# Fitting a nanobody to a NIPSNAP domain protein

A protein surface that mixes charged, polar and nonpolar groups sets a binder a twofold chemical problem. Nonpolar patches need side chains of complementary shape, while polar groups that lose contact with water need new partners. The target here, a NIPSNAP domain-containing protein from Heimdallarchaeum, offers such a surface, and the binder is a nanobody of 120 residues. All structures and effects below come from structural modelling, so they are plausible predictions that no experiment has checked.

Target sequence: MSKKPGIYYIVMFDWPEEVSSELSKKVREFHELVEKALWIREIVAASGGIGIGATSIWLFWLQDYTDLNKLLRSEEEISKFYHEWTKEMQNVETMVREEVIFV

Starting nanobody: QVQLQESGGGLVQAGGSLRLSCAASGSGFRFLIMGWYRQAPGKQRELVAAISINGGTYYANSVKGRFTISRDNAANTVYLQMNSLKPEDTAVYYCNVLADSDARGLKEYWGQGTQVTVSS

Structure prediction before any mutation:
Amino acid sequence: MSKKPGIYYIVMFDWPEEVSSELSKKVREFHELVEKALWIREIVAASGGIGIGATSIWLFWLQDYTDLNKLLRSEEEISKFYHEWTKEMQNVETMVREEVIFV
Amino acid sequence: QVQLQESGGGLVQAGGSLRLSCAASGSGFRFLIMGWYRQAPGKQRELVAAISINGGTYYANSVKGRFTISRDNAANTVYLQMNSLKPEDTAVYYCNVLADSDARGLKEYWGQGTQVTVSS
């Protein structure tokens, strides 16, 4: 069964220079919430490497902008953790890309 | 440049209704998510309601069943119908949009705010 084309919400960021155990725990909890959310198709989290830009990327594969609204603009636990996470990170940049379908 | 024009605030007695409007404009922008936040004196700004370009909605628990958000995608205008108003709904209401453009990427924009006052 194929899924409809979705969107990619991309968060690029740097970790703060000092990472407390509390911050590390919050980020793991957020990642667990994201992985359990049925309305998030997939998360890809990557860090490090060589290249231009921020050292870390989280990519959220979502169905459409209604799901982005749910991540960013709700009172659900996942939305609250999202805002706490981005508040703690440095040099946060976000972008959206729409999935390309080749026919 | 994104411009947001808000209207519809004012003074109303408890149990009454108001309808807020916010028209968004800006060449080359798509207004992906539009909505309303509010801020009462001495409190933090809080989300009231939001609606995506795809029509999906979210409401704060405090306003569910009383407020309705809708949008006209052709006019890039979001509306908030506020029914059964209570004194605790008194706040400055801010239009908020998440907009995308080639030149600026994905950015958040805020209106100037409109006062809603609900008297007993």

Residues are numbered sequentially along each chain, without an antibody numbering scheme.

In the starting model, the nanobody's CDR2 loop lies along target residues D64 to E75, a stretch of helix and flanking loops. From CDR1, L32 and I33 rest on target Y65, L68 and N69, while R30 forms a salt bridge with target E98. Framework residues Y37 and L47 contact target R73, which pairs with E108 of CDR3, and L106 of CDR3 reaches the target's strands.

Each variant makes one edit to the nanobody and is compared with the working design, the best one so far.

## CDR2 along the target helix

The first edit is I51S, at a CDR2 isoleucine that only grazes target N69. The result is a large predicted loss, and the model cannot place the variant on the target with confidence. So faint a contact hardly explains this. In nanobodies this side chain usually points into the domain's core, so a small polar serine may leave CDR2 poorly supported.

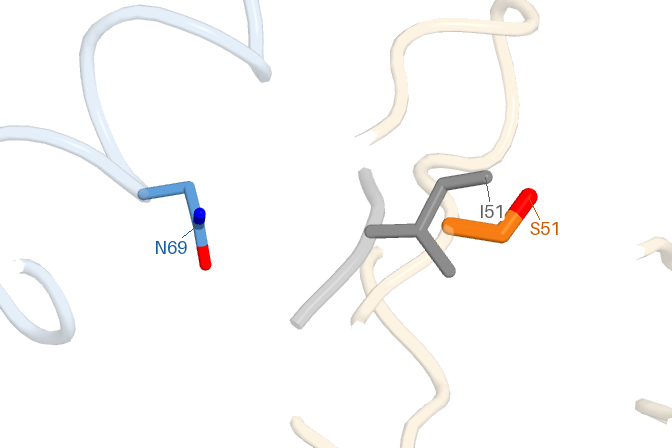
I51S beside target N69, with the old side chain gray, the new one orange and target residues blue. Here and below, any dashes link polar atoms that lie close in one sampled model; the text goes by what most predictions agree on, which may be fewer bonds.

G56L replaces a CDR2 glycine whose backbone hydrogen-bonds to target T66. This variant is a much poorer predicted binder, with no reliable pose. Glycine takes up little room and allows backbone angles that other residues find costly, so leucine could either crowd the helix or distort the loop.

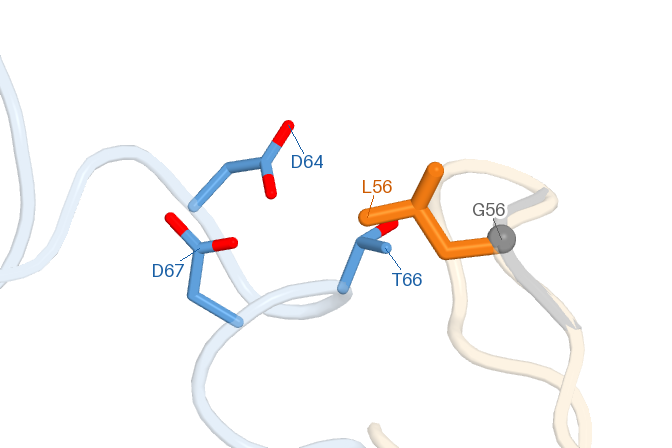
G56L laid onto the earlier design's pose, with target D64, T66 and D67.

## The base of CDR3 and the start of CDR2

N96M changes an asparagine at the base of the nanobody's CDR3 that makes only marginal contact with target R73. The edit is predicted to be beneficial, and the variant becomes the working design. Methionine now lies against R73. Arginine is charged only at its tip, and a long, flexible, nonpolar side chain probably suits the hydrocarbon stem beneath it.

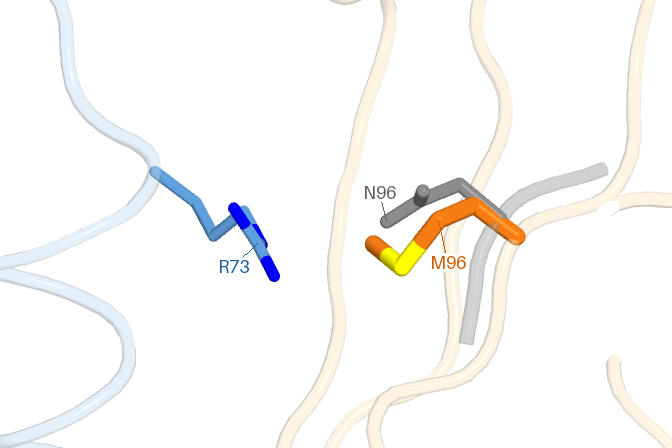
N96M next to target R73.

I51L swaps the isoleucine at the fringe of target N69 for its isomer. The predicted effect is negative, and I51 stays. Leucine brushes N69 just as lightly, so the contacts offer no explanation. With size and hydrophobicity matched, the likely difference is how the branching of the side chain fits within the nanobody.

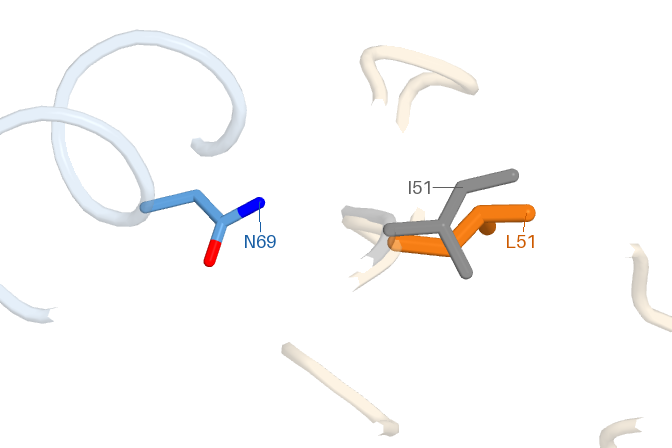
I51L near target N69.

## CDR3 on the target strands

In the working design, the nanobody's L106 rests on target Y9 and M95. L106F puts an aromatic ring there and brings a large predicted loss. Phenylalanine keeps Y9 and touches target L68 and V96, but gives up M95. The flat, bulkier ring appears to sit differently in the patch, and its new nonpolar contacts evidently do not make up for the altered fit.

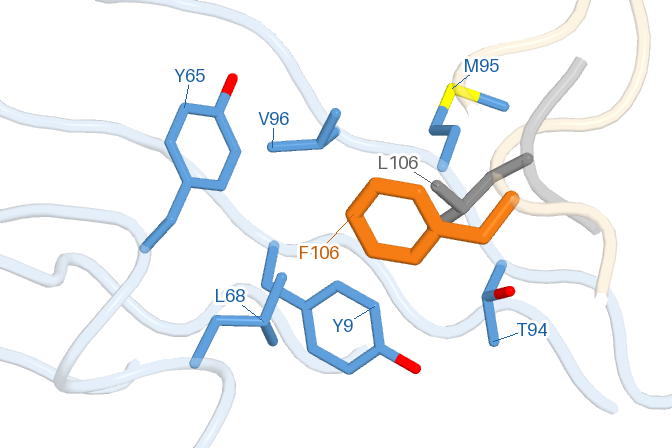
L106F among target Y9, Y65, L68, T94, M95 and V96.

L106P puts proline in place of the same leucine on target Y9 and M95. It is predicted to be strongly deleterious, and no dependable pose emerges. Proline has a shorter reach, restricts the backbone and lacks an amide hydrogen, any of which could upset the way CDR3 meets the strands.

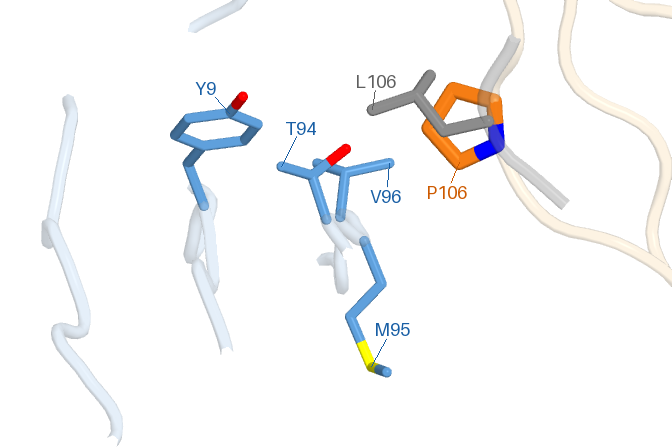
L106P superimposed on the earlier design's pose, with target Y9, T94, M95 and V96.

## The far side of CDR2

T57S removes a methyl group from a CDR2 threonine that scarcely meets target N69. This variant is a better predicted binder and takes over as the working design, carrying N96M with it. Serine is no more engaged with N69, but the neighbouring Y58 gains contact with target T66. The benefit may therefore be indirect, with a smaller, unbranched residue letting the loop settle differently.

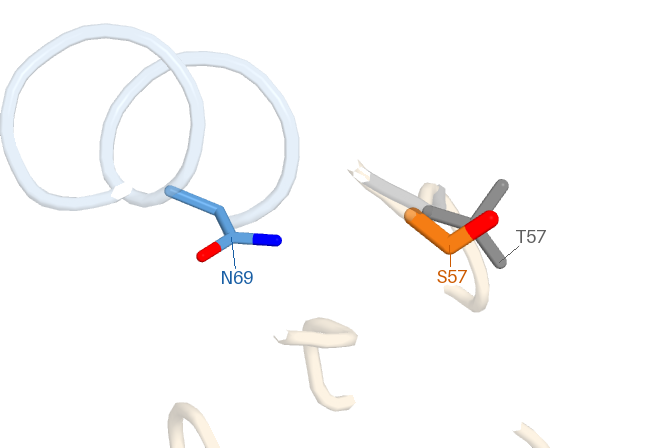
T57S beside target N69.

The nanobody's Y58 now lies across target T66, N69, K70 and S74. Y58D exchanges its ring for a short acid, an edit predicted to be neutral and not carried forward. Aspartate hydrogen-bonds to N69 and keeps contact with S74, but sits near the like charge of target E76. Elsewhere, the nanobody's E108 gains packing on target R73, while G56 loses a backbone hydrogen bond to N69. These changes plausibly cancel, and they suggest that the ring is dispensable.

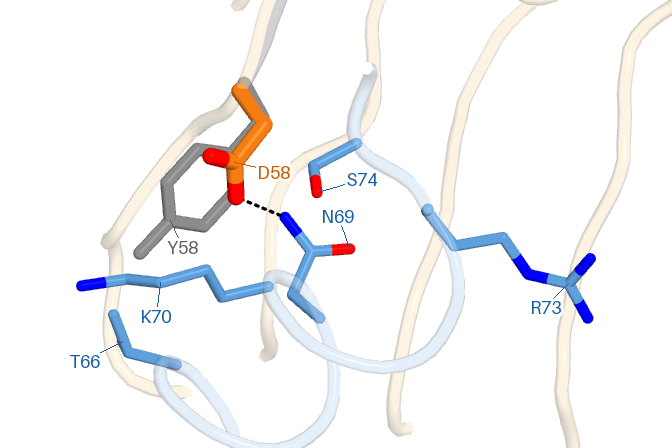
Y58D with target T66, N69, K70, R73 and S74.

S57A takes the hydroxyl from the newly installed serine, which is only just in touch with target N69. Predicted binding is essentially unchanged, and serine is kept. Alanine makes the same slight contact. The hydroxyl thus seems to contribute little, and what serine and alanine share, compared with threonine, is a small side chain without a branch.

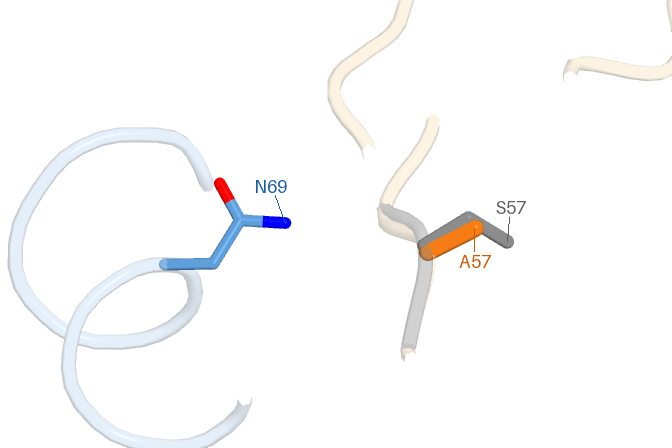
S57A near target N69.

## The CDR2 turn and the CDR3 contact

In the working design, the backbone of the nanobody's G56 hydrogen-bonds to both target T66 and N69. G56H introduces a polar ring there. The predicted loss is large, and the model finds no convincing placement. Histidine can make hydrogen bonds of its own, yet it fares like leucine, which points to space or backbone geometry as the constraint.

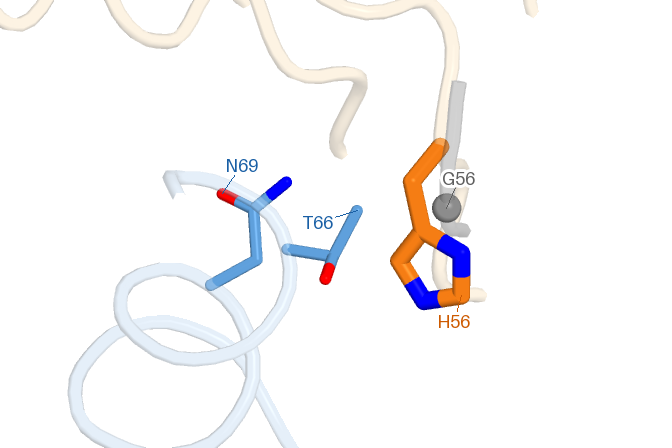
G56H with target T66 and N69.

L106N replaces the CDR3 leucine, by now resting on target Y9, T94 and M95, with a polar residue of similar outline. The predicted effect is strongly negative. Asparagine forms a hydrogen bond to T94 but loses the leucine's packing. A bond that water could equally supply is probably a poor exchange for covering a nonpolar patch.

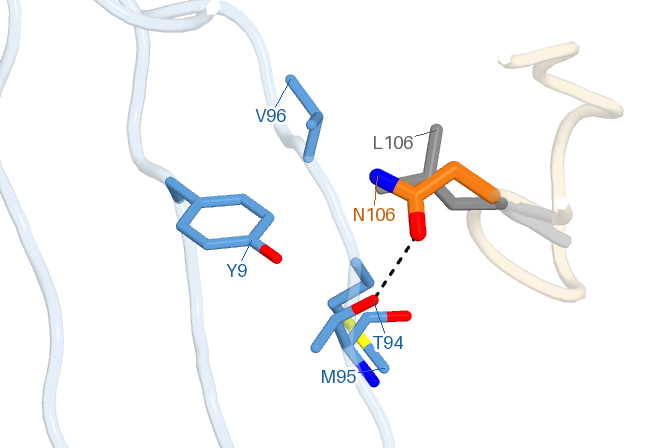
L106N among target Y9, T94, M95 and V96.

G56F places a nonpolar ring on the glycine whose backbone meets target T66 and N69. This is a far poorer predicted binder, and its pose is uncertain. Whatever surface the ring might bury, the turn seems unable to accommodate it while staying close to the helix.

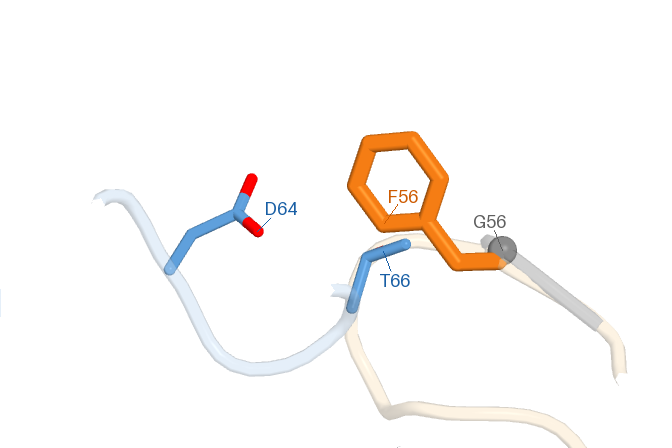
G56F overlaid on the earlier design's pose, with target D64 and T66.

## CDR2 from one end of the helix to the other

Y58T substitutes threonine for the tyrosine spanning target T66, N69, K70 and S74. The outcome is a predicted gain, so the working design now carries N96M, T57S and Y58T. Threonine gives up T66, keeps N69, K70 and S74, and both contacts target R73 and hydrogen-bonds to its backbone. A compact polar residue seems to suit the end of the helix, and unlike aspartate it brings no negative charge toward target E76.

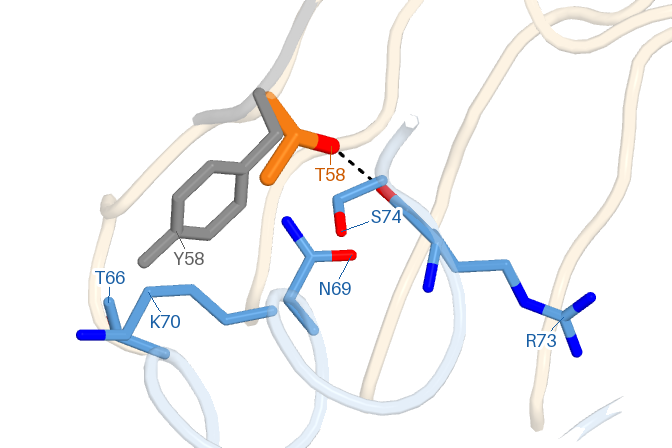
Y58T with target T66, N69, K70, R73 and S74.

At the other end of the helix, the nanobody's N54 rests on target D64 and Y65 and hydrogen-bonds to the Y65 backbone. N54W is predicted to be highly deleterious, leaving no trustworthy pose. Backbone amides at the start of a helix lack partners within it, and asparagine is well suited to supply one. Tryptophan probably forfeits that bond while adding considerable bulk.

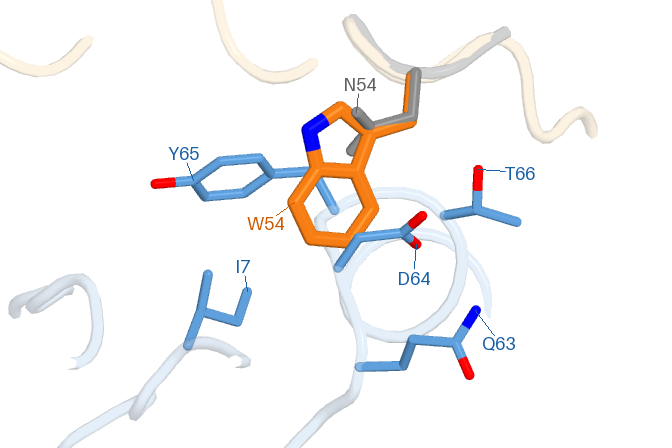
N54W laid onto the earlier design's pose, with target I7, Q63, D64, Y65 and T66.

G55S adds a small side chain to a CDR2 glycine that hardly reaches target T66. The predicted effect is negligible, and G55 remains. Serine is equally peripheral, so this position probably has some free space beside it. Adjacent glycines in one loop need not be under the same constraints.

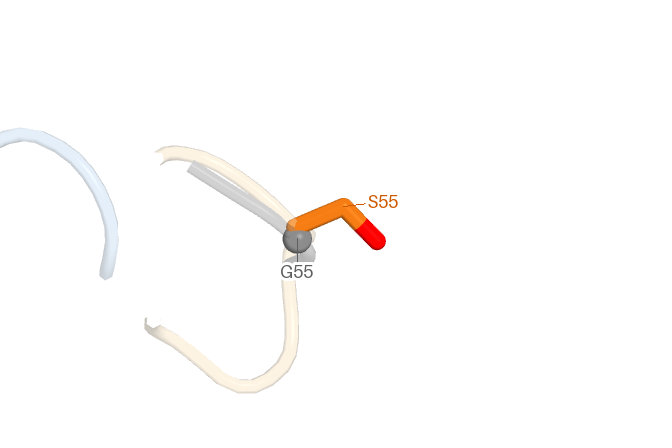
G55S, with no target residue close enough to be drawn.

I51F puts an aromatic ring in place of the isoleucine that skims target N69. It gives a predicted loss, although contact with N69 remains just as faint. Serine, leucine and phenylalanine all fall short here, serine most of all. That pattern fits a structural role requiring nonpolar bulk, ideally in the shape of isoleucine.

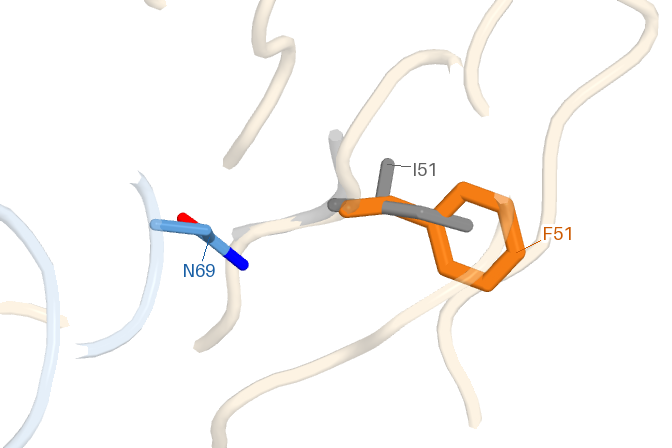
I51F beside target N69.

## CDR2 around target T66

G56N replaces the glycine bonded to target T66 and N69 with asparagine, the residue best able to mimic glycine's unusual backbone angles. The predicted loss is large, and the variant cannot be positioned with confidence. Backbone preference alone is therefore unlikely to be the whole explanation, and lack of room probably matters too.

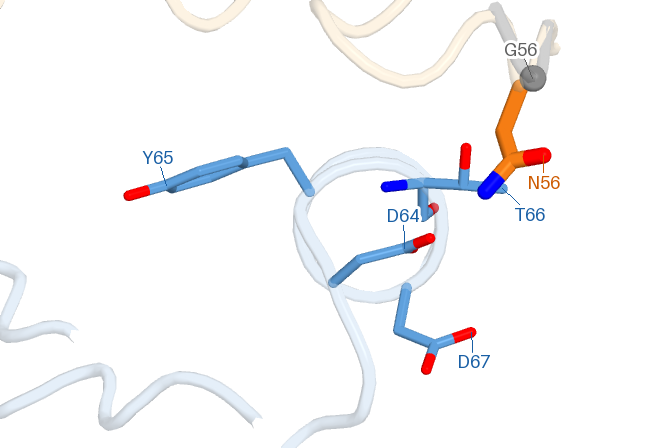
G56N superimposed on the earlier design's pose, with target D64, Y65, T66 and D67.

G56A adds only a methyl group to the same glycine against target T66 and N69. The edit is predicted to be deleterious, though less so than the larger replacements. Alanine keeps the backbone bond to N69, but now rests on T66 instead of bonding to it. The nanobody's S52 also loses its hydrogen bonds to T66, and N54 loses contact with target D64. New packing of I33 on target R73 and S52 on target N69 does not compensate. Even a methyl group appears to nudge the loop out of register.

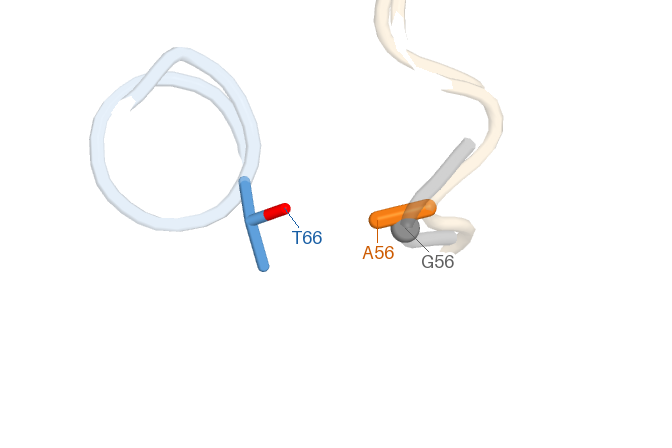
G56A next to target T66.

The nanobody's S52 lies on target Y65 and hydrogen-bonds to both the side chain and the backbone of T66. S52R makes a much poorer predicted binder, for which the model offers no credible pose. Although target D64 and D67 are acidic and nearby, arginine is probably too long for this close approach and unable to reproduce serine's short-range bonds.

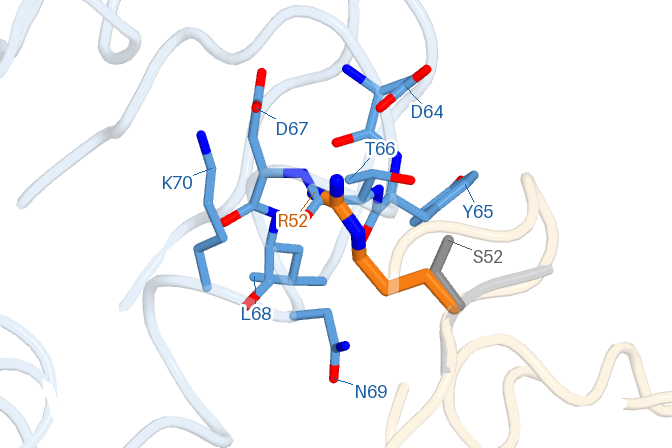
S52R overlaid on the earlier design's pose, with target D64 through K70.

## What this target asks of a binder

The best design overall combines N96M, T57S and Y58T. It is a far better predicted binder than the starting nanobody, and its interface is modelled with confidence.

Final nanobody: QVQLQESGGGLVQAGGSLRLSCAASGSGFRFLIMGWYRQAPGKQRELVAAISINGGSTYANSVKGRFTISRDNAANTVYLQMNSLKPEDTAVYYCMVLADSDARGLKEYWGQGTQVTVSS

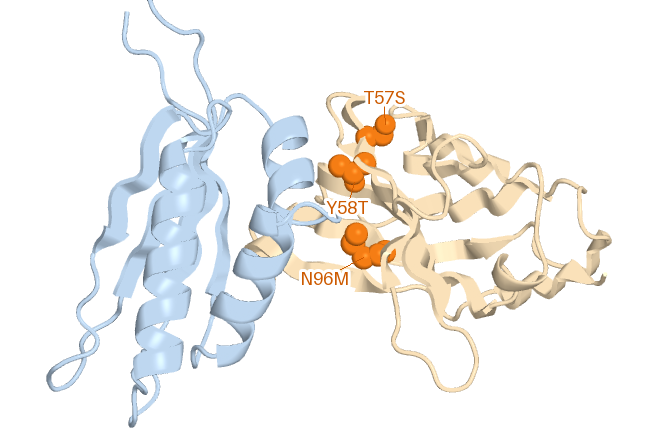
The whole final complex, with the target pale blue, the binder pale orange and the side chains that differ from the start as orange spheres.

Around target D64 to N69, the predictions favor a close-fitting CDR2 with small hydrogen-bonding residues: serine at 52, asparagine at 54 and glycine at 56. Bulk at any of these positions is best avoided, and at 56 even alanine carries a predicted cost. Binder position 55 tolerates serine, position 57 does best with serine or alanine, and position 51 prefers isoleucine despite its minimal contact with the target.

Around target R73, the predictions favor nonpolar contact from methionine at binder position 96 and a compact, uncharged threonine at 58 that reaches the target backbone. Aspartate at 58 offers no advantage over tyrosine. Binder Y37, L47, A50 and E108 complete the arginine's surroundings, though no variant tests them. The same holds for the contacts of R30, L32, I33, I53 and N61.

On the strand patch of target Y9, T94 and M95, the predictions favor leucine at binder position 106, an aliphatic side chain of medium size. Phenylalanine, proline and asparagine each bring a large predicted loss there and are best avoided.